Biochemist: A lone tryptophan sits on a strand of our target, a CBS domain-containing protein from Acidimicrobiia, with acidic residues close by. The binder is an antibody Fv.

The target sequence is: MDDLDDLLPEEEDTPGALTGPGATAISTVVAGEVQRTTPDATLYEVAALLTAEGIGALVVDDGGDGEDEAIAVVTERDIIRALAELSDPGDTKVHSVASTDLVWCDAESTVAEVAEMMSERFLRHVLVEDDGELIGIVSARDLLGVYAAAEDLAD

The starting Fv is: VH: EVQLVESGGGVVQPGGSLRLSCAASGFTLSSSYMHWVRQAPGKGLEWVSVINTKGSIKYYADSVKGRFSISRDDSKNSLYLQMNSLRTEDTALYYCAKDERLRFPRTKGGQKVMVVWGQGTTVTVSS VL: QSVLTQPPSASGTPGQRVTISCSGSSSNIGNSIVNWYQQLPGTAPKLLIYSNDNRPSGVPDRFSGSKSGTSASLAISGLQSEDEADYYCAARDIYDKRVFGGGTKLTVL

A model of the two together, with the target as the first chain:
């Protein structure tokens, strides 16, 4: 008996879903310019940019030559944590709170694959690279939005 | 071959200073995040510091913050740890370590992890 | 005191399965990935497991890692005498600090 179903791993019910919202390439979820900040920016400036752009995370890079790869990520949660510890957001610099524990995925990864990566590793954000070049940052919220939009269309 | 060789360790009195060096070969230092990690005699590993590729971000363990400074000189392909106001608890074997980009087996993603380590240089702080 | 707690020692006989625990908190293991390092006597640490459960090239498949909640575990099946070493878990803590467990000395009887 040589049934392919008997040979498939159990951990992924459907590898990268062949159709539906989970099969969407992650590159189509990341859009526009990558929103960036610098290591010397204050948390107040980060909060202002996150609010203005309606997003939860920024890529932190040196800003020198403009072609630098992401060096860290700073999030809404980092700001909340700093506030809970009574840090002044006007004086606290991004470089003191940002995460350098970066996880990336390739641009052709599917939404389902990235969602599984986030779940298995307890990540809320993943960098998206195309051939080694940063093209975006995606959040668990962004992925949830993809599934929510597909549900509306199915109705 | 990627190699890291630490030097500059020695014996110093409390309150003294030392500068550790880590010479890199087989790769360009500025292309990697670099770390210092120490191990007191008979004790476990303790992370000390990290520097990013441009030197614009530097993090330190609370135990050394304000006393130690990580830096690099790209022209010499070398990493440094300036250690000031040394204390007896700073006595340890000091390693430098290099991040590598490692891919996940079944997905098109990955992460950076400390993979390449030097052999260490010994610092002894005693009266 | 290490932020991550490991048993100070573990032991087994050849062929047995041994597990080494690593306990943390929501500020580190619960909110970051876990790596494991092996340190043979008199040598530098070597990466054994990365990203909770992945083996780098050259690490035998009898080594496996897992993570659940605020804890992680390293399992060694088919224990061999060359597995006698110190084992460290590693994670990120708040403000991007890196932390190691206190280490577990594994003795192969």
């Amino acid at each position: 008996m040589d049934d392919l179903d008997d040979l498939l791993p159990e951990e992924e019910d459907t590898p990268g879903a062949l159709t539906g919202p989970g099969a969407t390439a992650i590159s189509t979820v990341v859009a526009g310019e990558v929103q960036r900040t610098t290591p010397d920016a204050t948390l107040y400036e980060v909060a202002a940019l996150l609010t203005a752009e309606g997003i939860g995370a920024l890529v932190v890079d040196d800003g020198g030559d403009g072609e630098d790869e992401a060096i860290a990520v700073v999030t809404e949660r980092d700001i909340i944590r700093a506030l809970a510890e009574l840090s002044d957001p006007g004086d606290t610099k991004v470089h003191s709170v940002a995460s350098t524990d970066l996880v990336w995925c390739d641009a052709e990864s599917t939404v389902a694959e990235v969602a599984e990566m986030m779940s298995e590793r307890f990540l809320r954000h993943v960098l998206v690279e195309d051939d080694g070049e940063l093209i975006g940052i995606v959040s668990a919220r962004d992925l949830l939005g993809v599934y929510a939009a597909a549900e509306d269309l199915a109705d | 071959e990627v190699q890291l060789v630490e030097s500059g360790g020695g014996v110093v009195q409390p309150g003294g200073s030392l500068r550790l060096s880590c010479a890199a070969s087989g790769f360009t230092l500025s292309s990697s995040y670099m770390h210092w990690v120490r191990q007191a005699p008979g004790k476990g590993l303790e992370w000390v510091s990290v520097i990013n590729t441009k030197g614009s971000i530097k993090y330190y363990a609370d135990s050394v913050k304000g006393r130690f400074s990580i830096s690099r000189d790209d022209s010499k392909n070398s990493l440094y740890l300036q250690m000031n106001s040394l204390r007896t608890e700073d006595t340890a074997l000091y390693y430098c370590a290099k991040d590598e980009r490692l891919r996940f087996p079944r997905t098109k993603g990955g992460q950076k992890v400390m993979v390449v380590w030097g052999q260490g240089t010994t610092v002894t702080v005693s009266s | 005191q290490s932020v991550l707690t490991q048993p100070p020692s573990a032991s087994g006989t050849p062929g047995q399965r041994v597990t080494i625990s690593c306990s943390g908190s929501s500020s580190n293991i619960g909110n970051s990935i876990v790596n494991w390092y092996q340190q043979l006597p008199g040598t530098a640490p070597k990466l054994l497991i990365y990203s909770n459960d992945n083996r780098p090239s050259g690490v035998p498949d009898r080594f496996s890692g897992s993570k659940s909640g605020t804890s992680a575990s390293l399992a060694i099946s088919g224990l061999q005498s060359e597995d006698e070493a110190d084992y460290y878990c590693a994670a990120r803590d708040i403000y991007d600090k890196r932390v190691f467990g206190g280490g577990t000395k594994l003795t192969v009887l």

Structural biologist: That tryptophan is Trp104. Numbering runs sequentially along each chain; binder residues carry VH or VL, and the rest are the target's. Every structure and binding outcome here is computed, not measured.

Biochemist: What does aspartate in place of VH Tyr59, in CDR-H2, do?

Structural biologist: The calculation rates it about level with the start, which remains the incumbent. The tyrosine lies against His95 and Ser96 and hydrogen-bonds to the backbone of His95 and Ala98. Aspartate makes no lasting contact, but new hydrogen bonds elsewhere, including VL Asp96 to Ser99, may compensate.

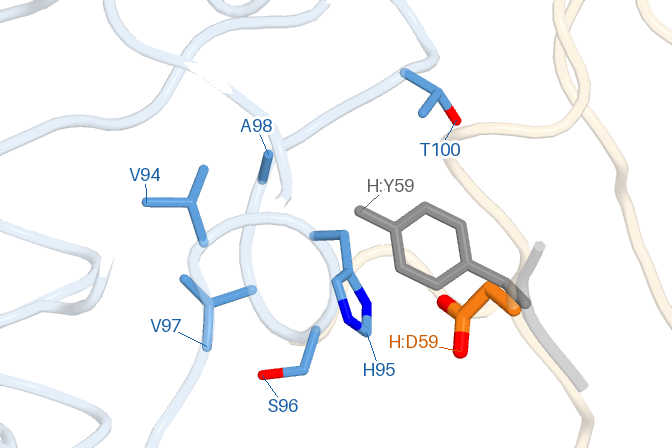
Aspartate in place of VH Tyr59 near His95, Ser96 and Ala98, with the old side chain gray, the new one orange and target residues blue. Dashes in these pictures mark polar contacts in a single prediction; only those that persist from model to model count as bonds in the text.

Biochemist: How about phenylalanine in place of VH Leu102 and methionine in place of VH Phe104, both in CDR-H3, with methionine in place of VL Gly30 in CDR-L1?

Structural biologist: That mutant underperforms in silico, and the Fv sits differently. VH Phe104 rests on Val103, Met117 and Arg121, while VH Leu102 grazes Trp104; neither replacement holds a contact. VL Met30 meets Arg81, whereas the glycine brushes Phe122. The blame cannot be assigned to one substitution.

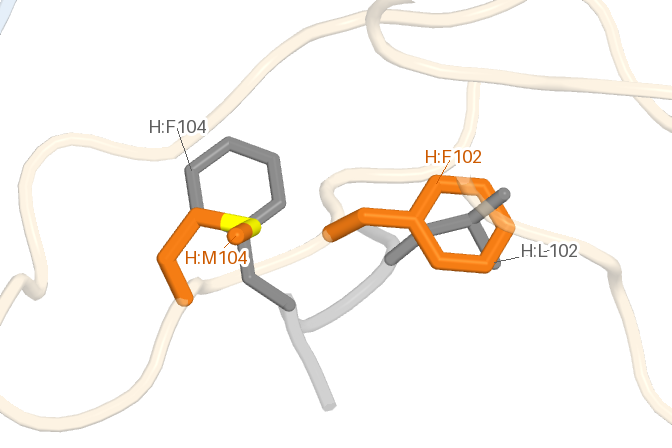
Phenylalanine in place of VH Leu102 and methionine in place of VH Phe104, with the old binder overlaid on the new pose and no target residue near enough to draw.

Biochemist: And aspartate in place of VL Tyr95, in CDR-L3?

Structural biologist: It makes no appreciable difference in silico, so the incumbent stays. Tyrosine hydrogen-bonds to Glu85 and leans on it and Val97. Aspartate instead puts a negative charge beside Glu85. That should be unwelcome, but contacts gained by VH Tyr59 and VH Lys108 may offset it.

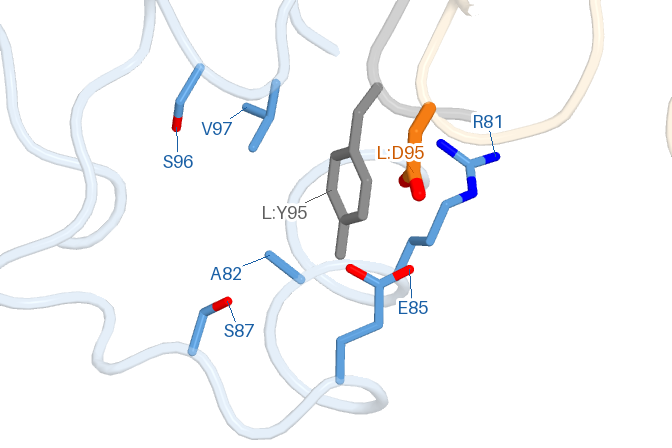
Aspartate in place of VL Tyr95, near Arg81, Glu85 and Val97.

Biochemist: What about leucine in place of VH Phe104, alone?

Structural biologist: The calculation strongly disfavors it and finds no reliable pose. Leucine is still hydrophobic, so I infer that spanning Val103, Met117 and Arg121 takes the broad aromatic ring. Methionine's loss of those contacts fits that reading.

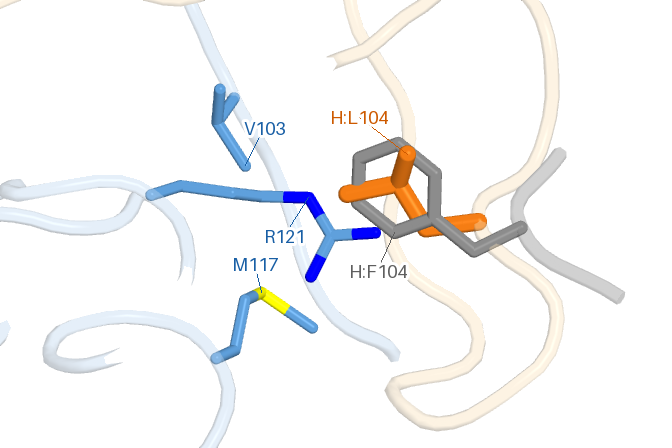
Leucine in place of VH Phe104, overlaid on the earlier pose beside Val103, Met117 and Arg121.

Biochemist: Suppose we have leucine in place of VH Arg101, also in CDR-H3.

Structural biologist: It underperforms badly in silico, with no convincing placement. Arginine lies against Trp104 and forms salt bridges with Glu69 and Glu129. Leucine could offer a hydrophobic surface but no charge, which this acidic patch probably requires.

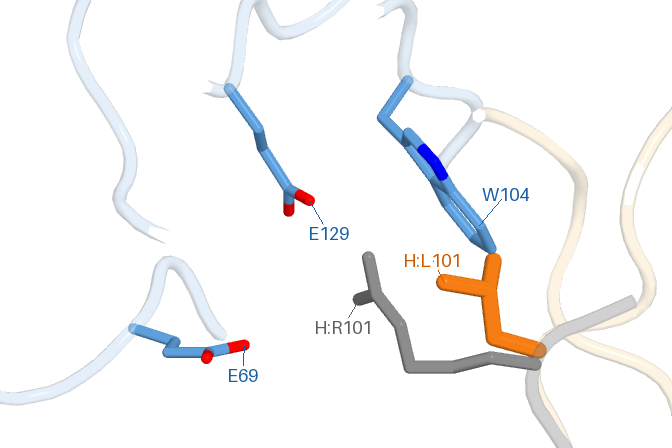
Leucine in place of VH Arg101, overlaid on the earlier pose beside Glu69, Trp104 and Glu129.

Biochemist: Take aspartate in place of VH Tyr33 in CDR-H1, with tyrosine in place of VH Lys108 and lysine in place of VH Gly109 in CDR-H3.

Structural biologist: This mutant is heavily disfavored by the calculation, and its pose is uncertain. In the incumbent, VH Tyr33 covers Ile71 and Thr100 and hydrogen-bonds to the Ile71 backbone. VH Lys108 pairs backbones with Asp106 and salt-bridges Glu108, while VH Gly109 skims Trp104, Cys105 and Met117. Lost packing, lost charge pairing or crowding could each be responsible.

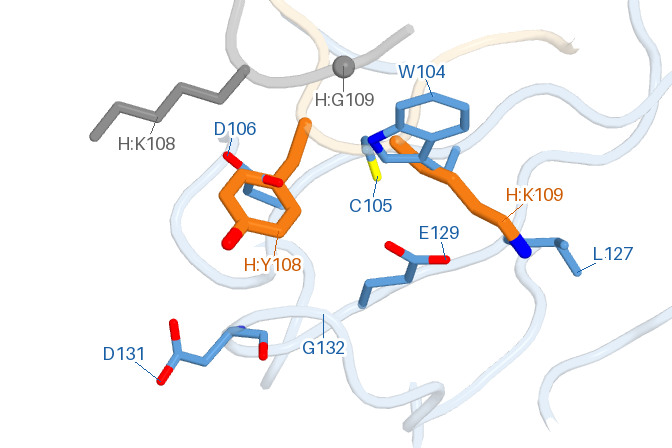
Tyrosine in place of VH Lys108 and lysine in place of VH Gly109, overlaid on the earlier pose near Trp104, Cys105 and Asp106.

Biochemist: How does arginine in place of VH Gln111, further along that loop, fare?

Structural biologist: Far below the incumbent in silico, without a dependable pose. Glutamine only brushes the stretch from Asp101 to Trp104, so lost contacts explain little. Arginine may be too bulky so close to where VH Gly110 pairs with the Trp104 backbone.

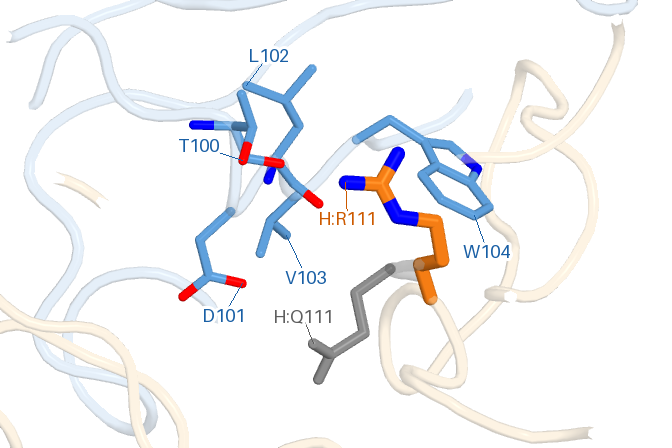
Arginine in place of VH Gln111, overlaid on the earlier pose along Asp101, Leu102, Val103 and Trp104.

Biochemist: Consider glutamine in place of VL Asn54 in CDR-L2, with leucine in place of VL Arg92 and lysine in place of VL Asp96 in CDR-L3.

Structural biologist: This mutant outperforms the start in silico and becomes the incumbent. VL Lys96 gives up aspartate's hydrogen bonds to Thr100, but reaches along Val97, Ala98 and Ser99 to a salt bridge with Asp78, despite the like charge of nearby Arg81. VL Leu92 still rests on Asp101, without arginine's salt bridge. VL Gln54 loses asparagine's faint touch on Arg121. The gain belongs to the set as a whole.

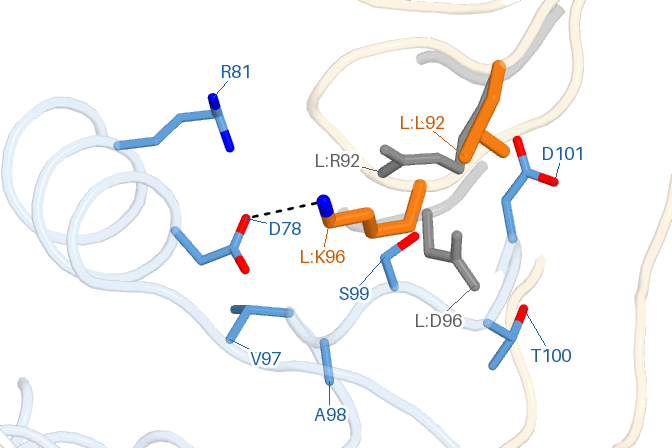
Leucine in place of VL Arg92 and lysine in place of VL Asp96, near Asp78, Arg81, Ser99 and Asp101.

Biochemist: What happens with arginine back in place of VL Leu92?

Structural biologist: The calculation disfavors it sharply and settles on no trustworthy pose. Although arginine pairs with Asp101 in the starting design, leucine's packing there is preferred alongside the other new residues. Perhaps arginine and VL Lys96 put too much positive charge in one loop.

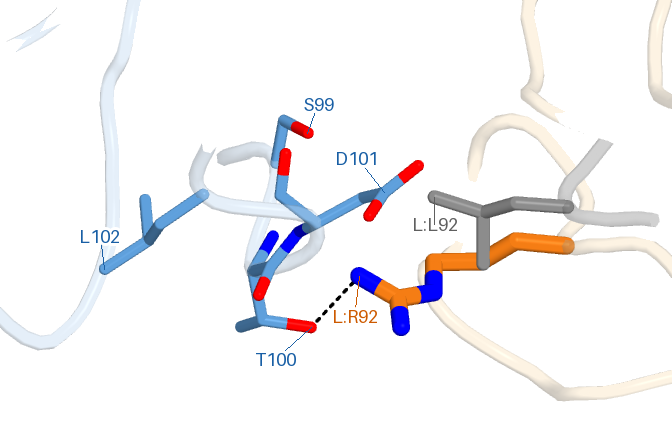
Arginine in place of VL Leu92, near Ser99, Thr100, Asp101 and Leu102.

Biochemist: What of valine in place of VH Tyr33, valine in place of VL Ile33 in CDR-L1, and leucine in place of VL Tyr95?

Structural biologist: Together they underperform by a wide margin in silico. VH Val33 lacks the tyrosine's hold on Ile71 and Thr100 and merely grazes Glu69. VL Val33 leaves Arg121 and just brushes Asp101, while VL Leu95 loses the contacts with Arg81 and Glu85. Each side chain shrinks, so cumulative loss of packing is plausible.

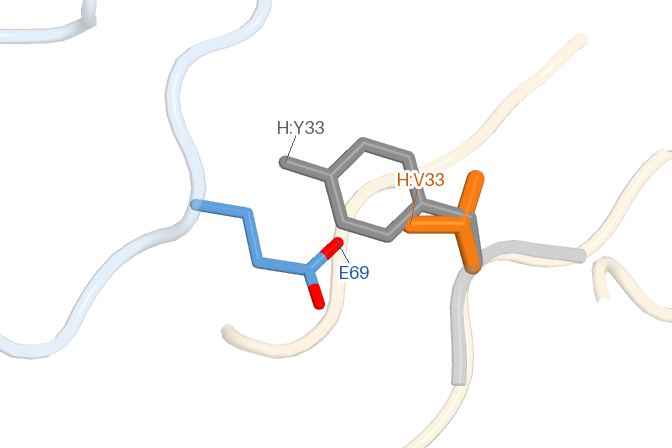
Valine in place of VH Tyr33 near Glu69, with the old binder overlaid on the new pose.

Biochemist: Then there is leucine in place of VH Arg101, leucine in place of VL Ile33, and threonine in place of VL Lys96.

Structural biologist: Strongly disfavored by the calculation, this mutant adopts another pose. The salt bridges from VH Arg101 to Glu129 and VL Lys96 to Asp78 vanish, and VL Leu33 lies on Asp101 instead of Arg121. The VH substitution is very costly alone, so we learn little about the others.

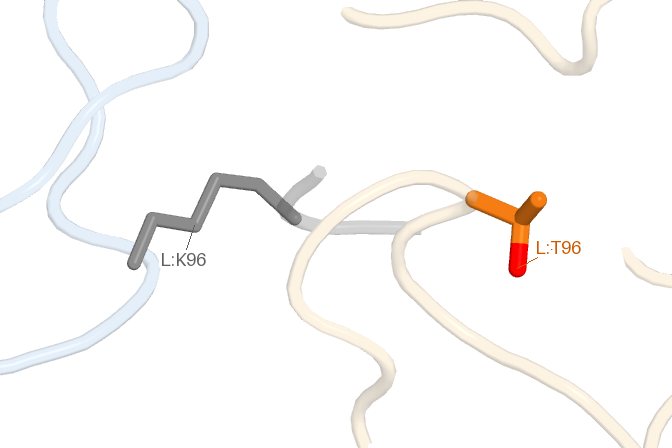
Threonine in place of VL Lys96, with the old binder overlaid on the new pose and no target residue near enough to draw.

Biochemist: And glutamate in place of VL Gln54?

Structural biologist: The calculation favors it, and it is carried forward. Glutamine has no steady partner, whereas glutamate forms a salt bridge with Arg121. The side chains are nearly the same size, so the added charge is the likely reason.

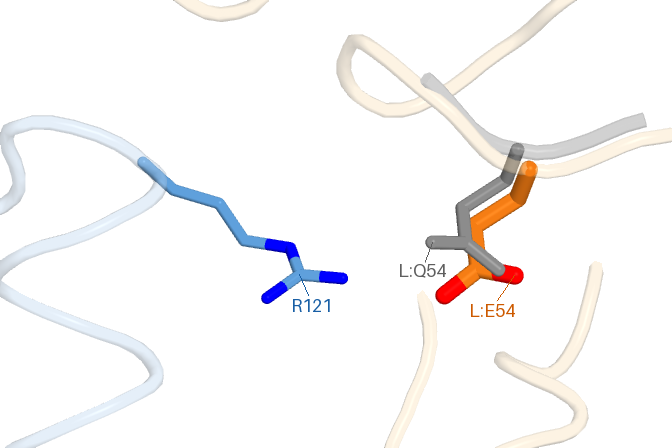
Glutamate in place of VL Gln54, beside Arg121.

Biochemist: What does aspartate in place of VH Lys108 do?

Structural biologist: It underperforms the incumbent in silico. Here lysine makes backbone hydrogen bonds with Asp106 and Ser109 and a salt bridge with Glu113. Aspartate keeps none of these, presumably because Asp106, Glu108 and Glu113 repel it.

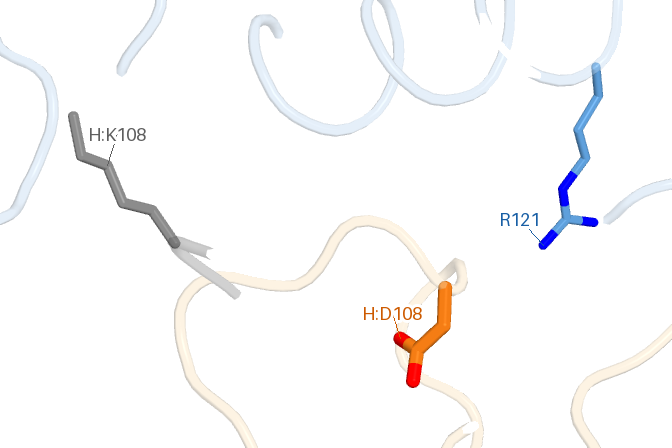
Aspartate in place of VH Lys108, with Arg121 drawn and the old binder overlaid on the new pose.

Biochemist: How about glycine in place of VH Thr53, in CDR-H2?

Structural biologist: It outperforms in silico and takes over as incumbent. Neither residue holds a target contact, so the effect looks indirect. VH Arg101 gains packing and a salt bridge with Glu67, and VH Gln111 settles on Val103, though VH Tyr33 stops packing against Ile71. Glycine may give the neighboring loops room to adjust.

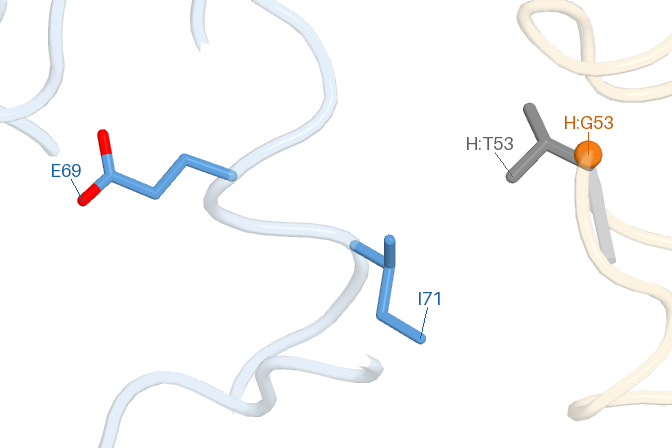
Glycine in place of VH Thr53, near Glu69 and Ile71.

Biochemist: And tryptophan in place of VH Leu102?

Structural biologist: The calculation disfavors it heavily and yields no credible pose. Leucine scarcely reaches Trp104, so its contacts don't explain this. A large ring may disturb CDR-H3, which would also fit the earlier mutant containing phenylalanine here.

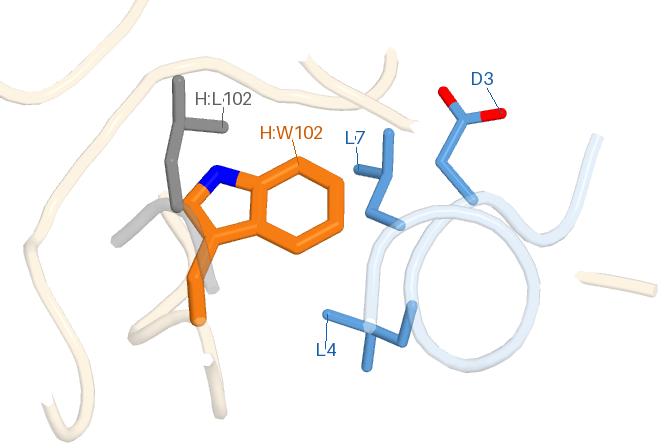
Tryptophan in place of VH Leu102, with Asp3, Leu4 and Leu7 drawn.

Biochemist: What about serine in place of VL Leu92?

Structural biologist: That falls far short of the incumbent in silico, and its placement is unreliable. Serine is probably too small to reproduce leucine's packing on Asp101. With arginine also disfavored in this setting, a medium-sized nonpolar side chain appears to suit.

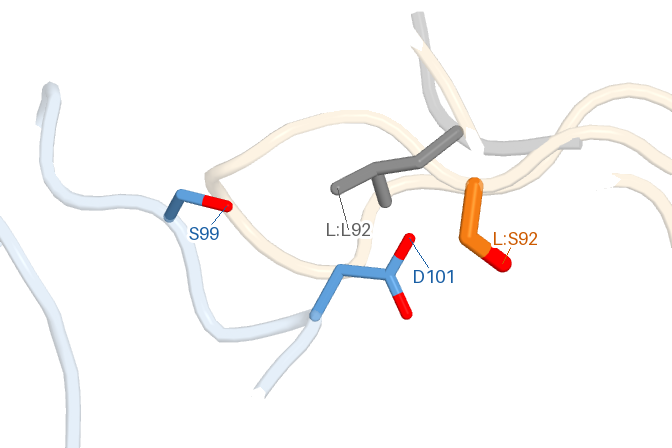
Serine in place of VL Leu92, overlaid on the earlier pose near Ser99 and Asp101.

Biochemist: Which design comes out best overall?

Structural biologist: The one carrying VH Gly53 with VL Glu54, VL Leu92 and VL Lys96. It far outperforms the start in silico, and its interface is predicted with confidence.

Its sequence is: VH: EVQLVESGGGVVQPGGSLRLSCAASGFTLSSSYMHWVRQAPGKGLEWVSVINGKGSIKYYADSVKGRFSISRDDSKNSLYLQMNSLRTEDTALYYCAKDERLRFPRTKGGQKVMVVWGQGTTVTVSS VL: QSVLTQPPSASGTPGQRVTISCSGSSSNIGNSIVNWYQQLPGTAPKLLIYSNDERPSGVPDRFSGSKSGTSASLAISGLQSEDEADYYCAALDIYKKRVFGGGTKLTVL

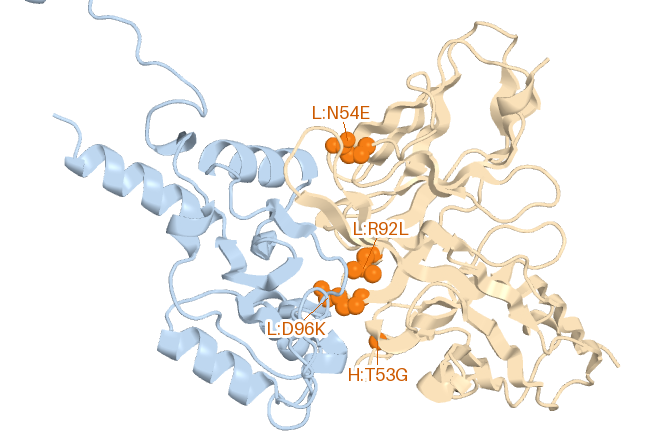
The whole final complex, with the target pale blue, the binder pale orange and side chains that differ from the start as orange spheres.

Biochemist: So what does this target want from a binder?

Structural biologist: The predictions favor a CDR-H3 that pairs backbones with the strand around Trp104, with aromatic VH Phe104 across Val103, Met117 and Arg121. They favor positive side chains at the acidic patches: VH Arg101 for Glu67 and Glu129, and VH Lys108 for Glu113. Basic Arg121 suits an acid, VL Glu54.

In CDR-L3, they favor VL Leu92 against Asp101, in company with VL Lys96 reaching Asp78, though the lysine's own contribution is never isolated. Glycine is preferred to threonine at VH position 53. VH Tyr33 is prudent to keep, although it changes only in combinations, while VH Tyr59 and VL Tyr95 each tolerate aspartate in the starting design.

The predictions argue against leucine in place of VH Arg101 or VH Phe104, an acid in place of VH Lys108, and arginine or serine in place of VL Leu92. They also warn against enlarging VH Leu102 or VH Gln111, even though those residues touch the target only lightly.